Mutating an antibody against bacterial lactoylglutathione lyase

The antibody Fv considered here covers a surface of bacterial lactoylglutathione lyase made of helices, strands and loops. Its light chain lies mainly against the helices, while its heavy chain reaches across the strands and neighbouring loops.

Target sequence: MRILHTMLRVGNLDKSIVFYTQVLGMRLLRQKEYPQGRFTNAFLGYGPETKESALELTYNWGKNDYEIGTGFGHIAINVKDVYQATAAAKAMGVKITREAGPMNAGDTIVAFLKDPDGYEIELLSK

Starting antibody: VH: QVQLVQSGAEVKKPGASVKVSCETSGYTFTDYYISWVRQAPGHGLEWMGWINFGKGKTNYAQKLQGRVTMTTDTSTSTAYMELRSLRSDDTAVYYCARARHNSRTLHYWGQGTLVTVSS VL: DIQMTQSPSSVSASVGDRVTITCRASQGIMFDLAWFQHKPGKAPKLLIYAFLKLQSGVPSRFSGSGSGTDFTLTISSLQPEDFATYYCQQEYNKPRTFGQGTRLEIK

Co-folded model of the target and the binder:
């Protein structure tokens, strides 16, 4: 068994696709409209869906805002250099909610940033 | 095909009000916001605000707050923009616009409505 | 409000020229920039969205680049129909402000 994808509801699909491709280096794997359900989804990732988990973005037509609530934490992404990735994101204007630095309990470097809808993304190495 | 058709030109005196209509067709009206943009003679484009058809939620440019009201009529697929307490610097072409699919970037525009405010 | 400053205010050019227009935001706007073409008596026309993506039906001689605060619209080989006023618009925050415009005129 493996996780195939995680889904996030987004208020602006074009903007979210640009964020995950330009800031986080993902590729757009597929995108499809579902007129009966009045939504569009897009799948992004770093490799083929047969081997690697994907991120699903779902845009419900006419719905631009969501309340995330208190139960969502974050999605974690492995990067080679957390300091470099965070600095690049910051230079693009991405909101950094925790600057790159070591975790309390070890030498793992982490950082946190927000996507266009306010979903938190954790960056770490390894 | 997506179409936005606006009401005709208007001439108003200072202190009056104007209400511009934007009749939409070729898509499901409730799937999209309507934005309003104006251009005064010799000036650039100015964003005025937008209306969400759902709960009627609006967002107005701060400089227009208190003078502008945006509404919709779902039964006729028509958006309205009313500007009150008109001044001579409100003379402009007023546009309604709709975003691209899956986006908030304006792509479909009405033909524009000239509103002239003069004594 | 985020102020958008375009340069130049106007440019005279000949058919076939390469033209660049810049747009500078008063604060970071990430990728949230669109470019519009506006001709007298017509509605604005979307050229570029998300700073670099070409709207369907727009000729490939138009391209966008930049990030953060500084953005550029490029026309690689000017055509007769390209004489117009060009506007950038930020979509990062409300109000979704436009630049003051750049008028592109025949030389």
């Amino acid at each position: 068994m493996r996780i195939l994808h995680t889904m996030l509801r987004v208020g602006n699909l074009d903007k979210s696709i640009v964020f995950y491709t330009q800031v986080l280096g993902m590729r757009l794997l597929r995108q499809k409209e579902y007129p009966q359900g009045r939504f569009t989804n897009a799948f992004l990732g770093y490799g083929p869906e047969t081997k690697e988990s994907a991120l699903e973005l779902t845009y419900n037509w006419g719905k631009n805002d969501y309340e995330i609530g208190t139960g969502f934490g974050h999605i974690a992404i492995n990067v080679k250099d957390v300091y470099q990735a965070t600095a690049a994101a910051k230079a693009m204007g991405v909101k950094i909610t925790r600057e790159a630095g070591p975790m309390n309990a070890g030498d793992t470097i982490v950082a946190f940033l927000k996507d266009p809808d306010g979903y938190e993304i954790e960056l770490l190495s390894k | 095909q997506v179409q936005l058709v606006q009401s005709g030109a208007e001439v108003k005196k200072p202190g009056a009000s104007v209400k511009v209509s934007c009749e939409t067709s070729g898509y499901t009206f409730t799937d999209y916001y309507i934005s309003w943009v104006r251009q005064a003679p010799g000036h650039g484009l100015e964003w005025m605000g937008w209306i969400n058809f759902g709960k009627g939620k609006t967002n107005y440019a701060q400089k227009l707050q208190g003078r502008v009201t945006m509404t919709t009529d779902t039964s006729t697929s028509t958006a309205y923009m009313e500007l009150r307490s008109l001044r001579s610097d409100d003379t402009a072409v007023y546009y309604c616009a709709r975003a691209r699919h899956n986006s908030r970037t304006l792509h479909y525009w009405g033909q524009g409505t000239l509103v002239t405010v003069s004594s | 409000d985020i102020q958008m400053t375009q340069s130049p205010s106007s440019v005279s050019a000949s058919v076939g020229d390469r033209v660049t227009i810049t747009c500078r935001a008063s604060q970071g706007i990430m990728f949230d920039l669109a470019w519009f073409q506006h001709k007298p008596g017509k509605a604005p026309k979307l050229l570029i969205y998300a700073f670099l993506k070409l709207q369907s039906g727009v000729p490939s001689r138009f391209s966008g680049s930049g990030s953060g605060t500084d953005f550029t619209l490029t026309i690689s080989s000017l055509q007769p129909e390209d004489f117009a006023t060009y506007y950038c618009q930020q979509e990062y925050n409300k109000p979704r402000t436009f630049g003051q415009g750049t008028r592109l005129e025949i030389k």

All structures and changes in binding described here come from computation, with no laboratory measurement behind them. Residues are numbered sequentially along each chain, not by an antibody convention. Each candidate is made from, and compared with, the best design so far, called the parent.

The first candidate changes heavy-chain arginine 104 to asparagine in CDR-H3. The arginine rests against target Asn12 and Asn64 and hydrogen-bonds to the Asn64 backbone. The candidate is predicted to bind more tightly and becomes the parent. The asparagine keeps only the contact with Asn12, so the contacts do not explain the gain.

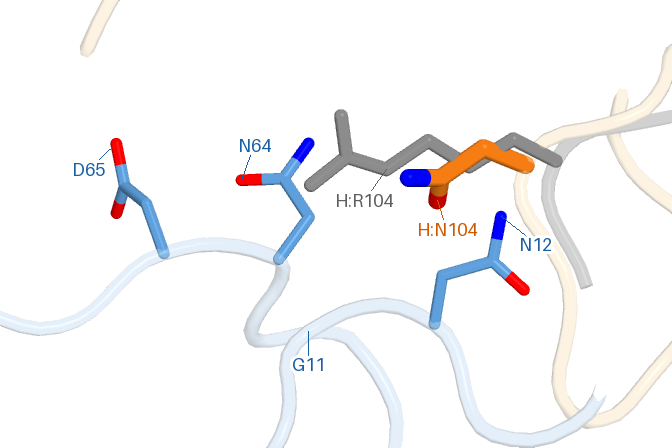
Heavy-chain arginine 104 (gray) to asparagine (orange), with target Asn12, Asn64 and Asp65 in blue. The close-ups each come from a single predicted structure, whose polar contacts are dashed; only those that persist from model to model count as bonds in the text.

In the same loop, the next mutation is heavy-chain asparagine 102 to histidine. The asparagine makes backbone hydrogen bonds with target Leu13 and Asp14, lies against Leu13, Thr40 and Tyr59, and hydrogen-bonds to Glu33 and Thr40. Predicted binding is weaker, and the parent stays. Histidine preserves most of these contacts but presses against Glu33 without bonding to it, suggesting that a small amide suits this polar site better than a ring.

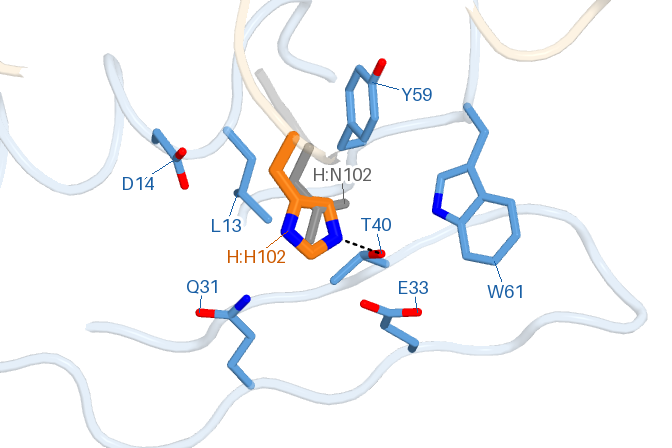
Heavy-chain asparagine 102 to histidine, with target Leu13, Asp14, Glu33, Thr40 and Tyr59.

Heavy-chain arginine 100 to phenylalanine replaces a CDR-H3 residue that forms a salt bridge with target Asp14. This candidate is predicted to bind far more weakly and is dropped. Phenylalanine finds no lasting contact, and other contacts rearrange: heavy-chain Thr28 loses its hydrogen bond to target Arg38, and heavy-chain Asn102 its backbone bond to target Leu13. An uncharged ring beside a carboxylate probably unsettles the wider interface.

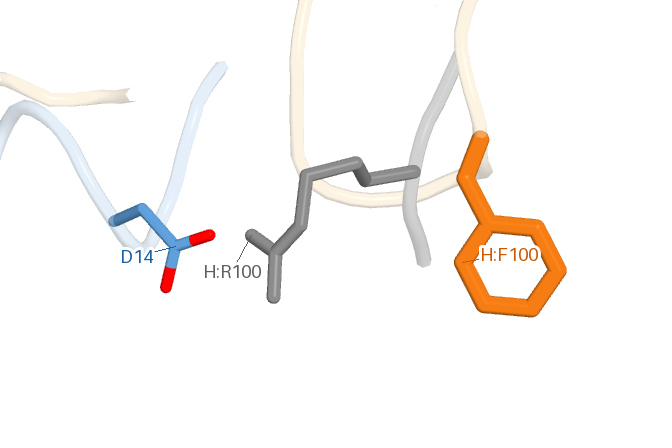
Heavy-chain arginine 100 to phenylalanine, with target Asp14.

In CDR-L1, light-chain phenylalanine 31 to tyrosine alters a ring that sits against target Val18, Gln22, Val23 and Met92. The prediction is weaker binding, so phenylalanine remains. Tyrosine holds only Val18 and Met92. Its added hydroxyl is likely hard to accommodate in this largely nonpolar patch between helices.

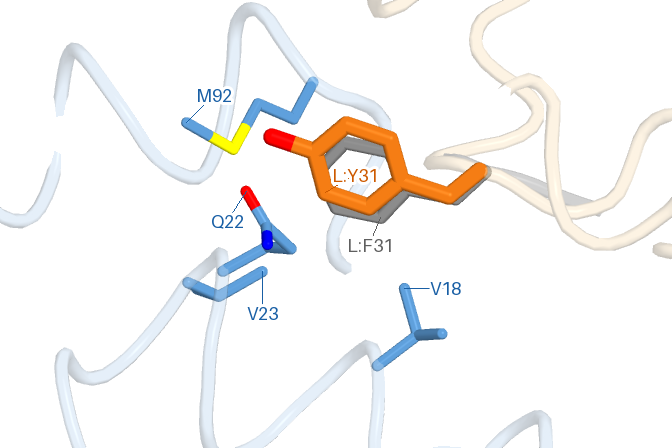
Light-chain phenylalanine 31 to tyrosine, with target Val18, Gln22, Val23 and Met92.

Light-chain tyrosine 92 to aspartate changes a CDR-L3 residue that only grazes target Lys15 and Gly93. Predicted binding is about the same, and the parent is kept. The aspartate forms a salt bridge with Lys15, but among other shifts, light-chain Met30 loses its backbone hydrogen bond to target Met92. The gains and losses may cancel.

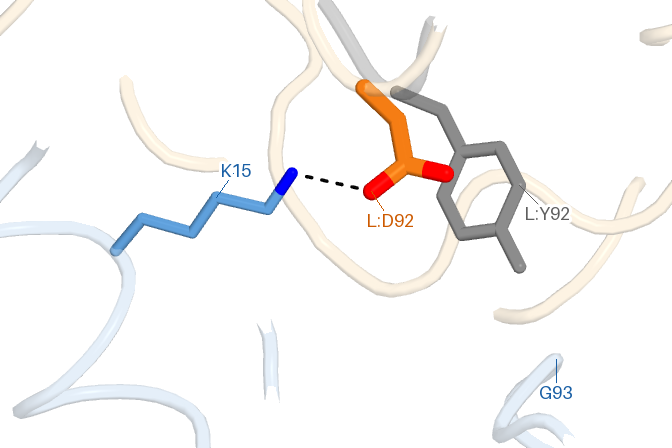
Light-chain tyrosine 92 to aspartate, with target Lys15 and Gly93.

The next candidate combines heavy-chain asparagine 52 to serine, arginine 100 to lysine and asparagine 102 to lysine with light-chain aspartate 32 to asparagine. In that order, the old residues brush target Gly62, pair with Asp14, bond into the site around Glu33 and Thr40, and pair with Lys15. The combination is predicted to bind far more weakly and is discarded. Its placement on the target is too uncertain for new contacts to be described, and no single mutation can be blamed.

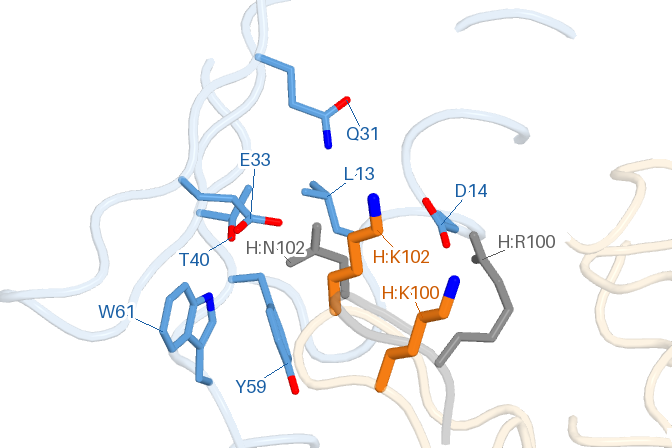
Heavy-chain asparagine 102 to lysine and arginine 100 to lysine, with target Leu13, Asp14, Glu33 and Thr40.

Light-chain aspartate 32 to glycine removes a CDR-L1 side chain that lies against target Lys15 and forms a salt bridge with it. Weaker binding is predicted, leaving the parent in place. Glycine scarcely reaches Lys15, and although some contacts appear elsewhere, heavy-chain Asn102 loses hydrogen bonds to target Asp14 and Glu33. The missing charge pair is the likeliest cause.

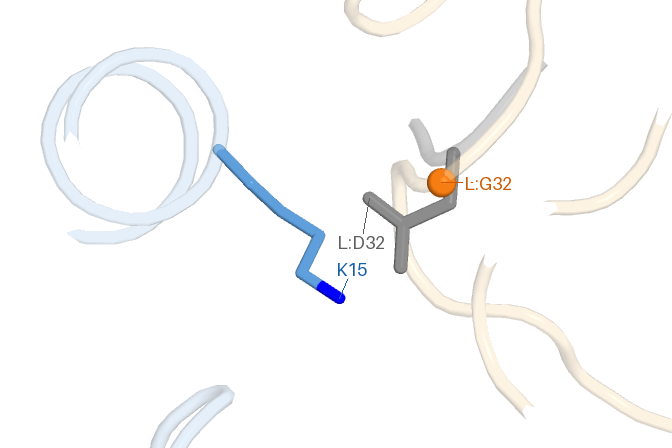
Light-chain aspartate 32 to glycine, with target Lys15.

Another candidate spans the heavy-chain CDRs, changing tyrosine 33 to glycine, phenylalanine 53 to proline, glycine 54 to alanine and leucine 106 to alanine. Of the old residues, only the tyrosine has a steady contact, with target Asn64. This candidate is predicted to bind more tightly, and all four mutations pass into the parent. The tyrosine's contact disappears, and heavy-chain Ala54 just brushes target Gly62. Elsewhere, light-chain Tyr92 gains a backbone hydrogen bond to target Lys15, while heavy-chain Asn102 loses contact with target Tyr59. Less bulk may let the loops settle differently, but the individual effects cannot be separated.

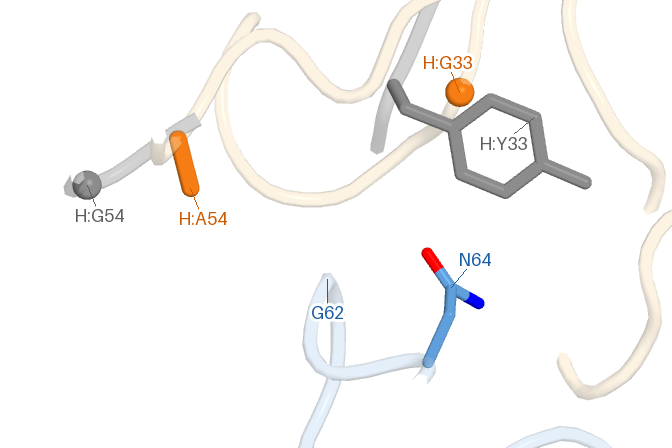
Heavy-chain tyrosine 33 to glycine and glycine 54 to alanine, with target Gly62 and Asn64.

Light-chain leucine 52 to isoleucine alters a CDR-L2 residue with no consistent target contact. Predicted binding is essentially unchanged, and leucine stays. Isoleucine makes no steady contact either, so exchanging these similar nonpolar side chains probably matters little.

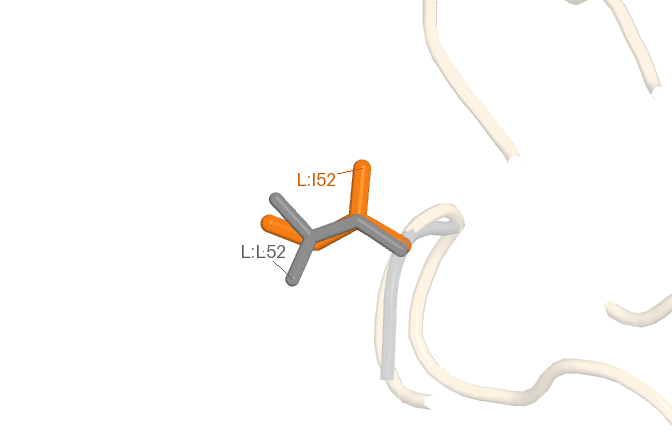
Light-chain leucine 52 to isoleucine, with no target residue close enough to show.

In CDR-L3, light-chain arginine 96 to tyrosine also replaces a residue that does not engage the target. The candidate is predicted to bind about as tightly as the parent and is not retained. Tyrosine likewise finds no partner, and the contacts gained and lost elsewhere appear to balance.

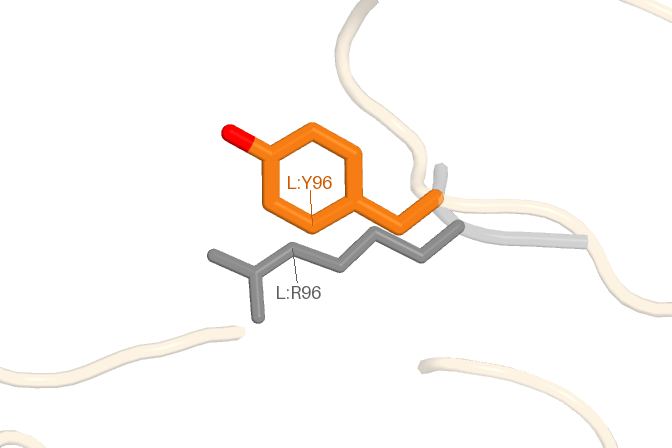
Light-chain arginine 96 to tyrosine, with no target residue in range.

Light-chain phenylalanine 51 to serine changes a CDR-L2 residue that has no regular contact with the target. Tighter binding is predicted, making this the new parent. Serine has no such contact either, but neighbouring light-chain Leu52 now rests on target Gln22, while light-chain Tyr92 loses its bond to target Lys15. Removing the ring may help indirectly by letting the loop approach the helix.

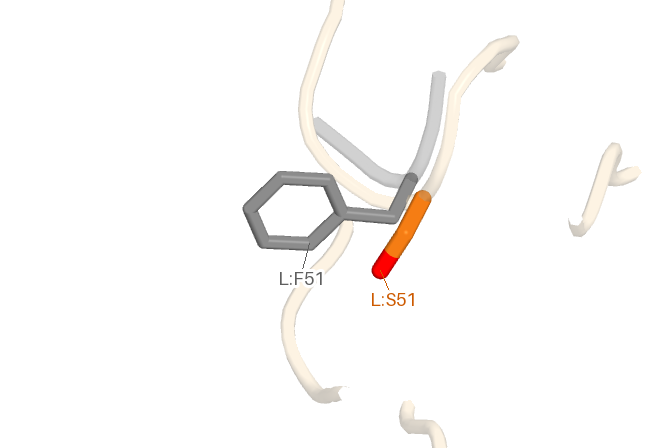
Light-chain phenylalanine 51 to serine, with no target residue near enough to draw.

The following candidate joins heavy-chain lysine 55 to aspartate and histidine 101 to arginine with light-chain methionine 30 to aspartate and leucine 52 to valine. The lysine sits near the like charge of target Lys63, and the histidine hydrogen-bonds to target Glu33 and lies against Trp61. The methionine contacts target Phe19, Gly93 and Val94 and makes a backbone bond with Met92, while the leucine touches target Gln22. Predicted binding is far weaker, and the parent stands.

In this candidate, heavy-chain Asp55 has no steady partner, heavy-chain Arg101 forms a salt bridge with target Glu33, and light-chain Val52 meets target Val18. Light-chain Asp30 loses both the methionine's packing and its backbone bond, and light-chain Ile29 also loses its bond to target Met92. Placing a charge on a nonpolar patch is a plausible cause, though that mutation is not tested alone.

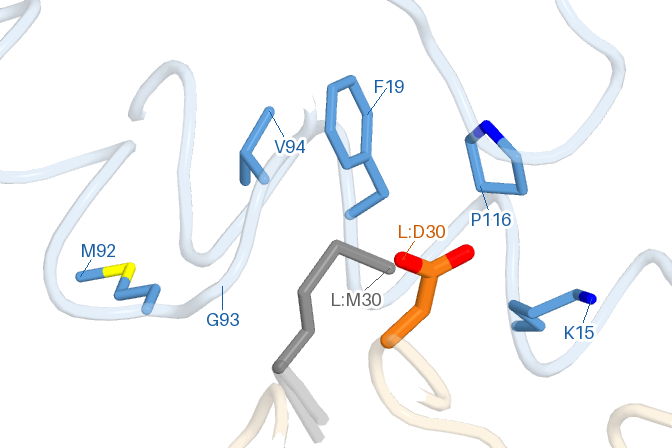
Light-chain methionine 30 to aspartate, with target Lys15, Phe19, Met92, Gly93 and Val94.

Heavy-chain arginine 100 to lysine now appears by itself, replacing the salt-bridge partner of target Asp14. Little change in binding is predicted, and arginine is kept. Lysine only grazes Asp14. Set beside the phenylalanine result, this suggests that a flexible, positively charged side chain matters more than a close salt bridge.

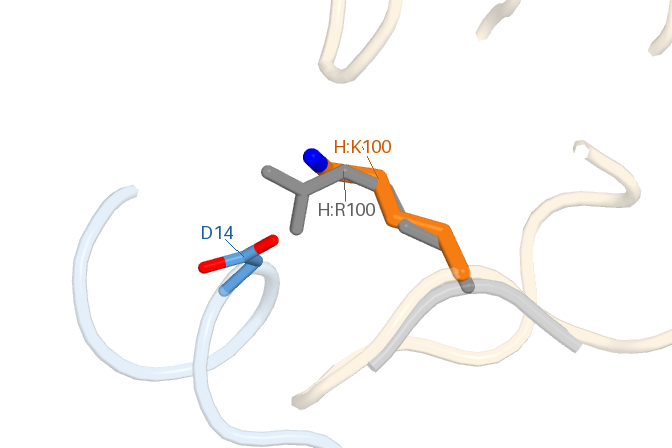
Heavy-chain arginine 100 to lysine, with target Asp14.

Light-chain aspartate 32 to glycine returns in the current parent, where the aspartate still pairs with target Lys15. The candidate is again predicted to bind more weakly and is set aside. Glycine has no steady target contact, and light-chain Ile29 loses its backbone bond to target Met92 as light-chain Gly68 gains one. The same outcome in different parents supports a role for the aspartate's salt bridge.

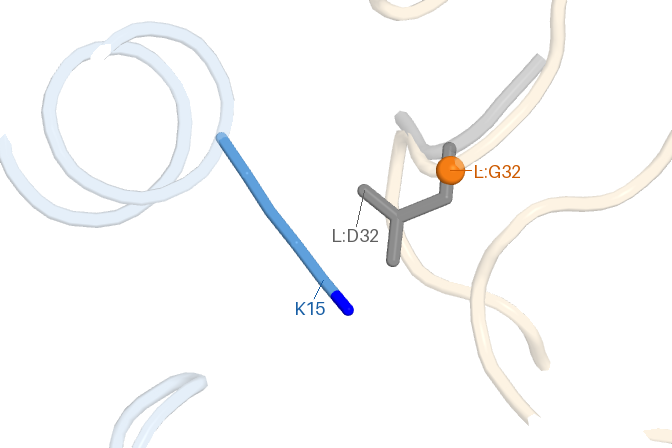
Light-chain aspartate 32 to glycine, shown with target Lys15.

Heavy-chain asparagine 102 to lysine, made alone, replaces the residue that lies against target Leu13 and Thr40 and hydrogen-bonds to Glu33 and Thr40. Binding is predicted to weaken, so asparagine stays. Lysine keeps the backbone bonds to target Leu13 and Asp14 and touches Tyr59, but bonds to neither Glu33 nor Thr40. As with histidine, a larger side chain seems unable to reproduce the amide's hydrogen bonds, even with a charge opposite to that of Glu33.

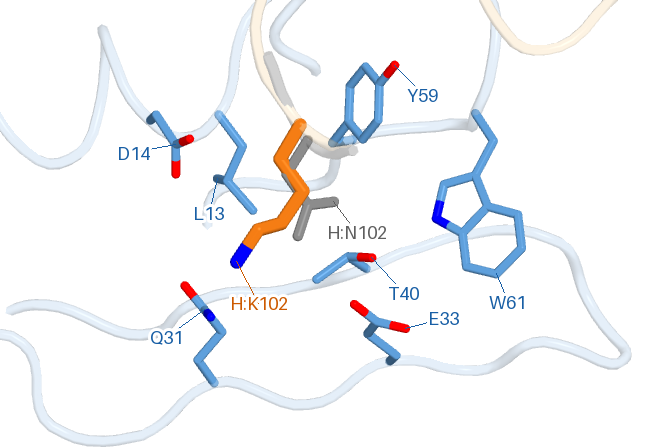
Heavy-chain asparagine 102 to lysine, with target Leu13, Asp14, Glu33, Thr40 and Tyr59.

The best design overall carries heavy-chain Gly33, Pro53, Ala54, Asn104 and Ala106 together with light-chain Ser51. It is predicted to bind far more tightly than the starting antibody, and its interface is modelled with confidence.

Final antibody: VH: QVQLVQSGAEVKKPGASVKVSCETSGYTFTDYGISWVRQAPGHGLEWMGWINPAKGKTNYAQKLQGRVTMTTDTSTSTAYMELRSLRSDDTAVYYCARARHNSNTAHYWGQGTLVTVSS VL: DIQMTQSPSSVSASVGDRVTITCRASQGIMFDLAWFQHKPGKAPKLLIYASLKLQSGVPSRFSGSGSGTDFTLTISSLQPEDFATYYCQQEYNKPRTFGQGTRLEIK

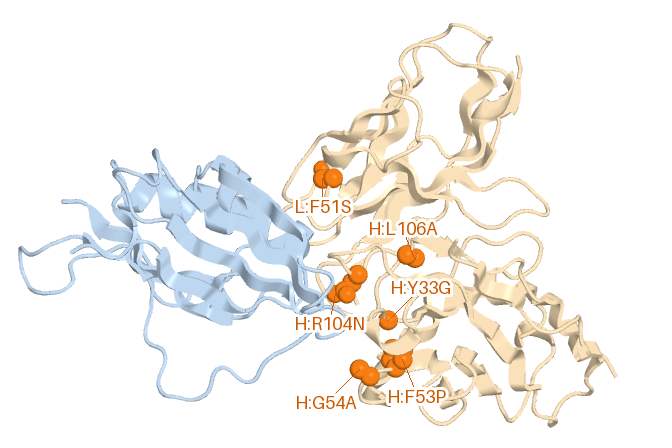
The final complex, with the target pale blue, the antibody pale orange and the side chains that differ from the start as orange spheres.

On the heavy-chain side, the predictions favor asparagine at 102, bonded to target Glu33 and Thr40, and arginine or lysine at 100, near target Asp14. Heavy-chain Asp31 and His101 also meet target Arg38 and Glu33, respectively, although neither is tested alone. On the light-chain side, they favor phenylalanine at 31 against target Val18 and Met92, aspartate at 32 opposite target Lys15 and, less certainly, a nonpolar residue at 30 against target Phe19 and Val94.

The predictions disfavor larger residues at heavy-chain 102, phenylalanine at heavy-chain 100, an added hydroxyl at light-chain 31 and removal of the acidic side chain at light-chain 32. A new salt bridge does not by itself ensure tighter predicted binding. The favored designs keep the central polar and nonpolar contacts and carry mostly smaller side chains in the loops around them.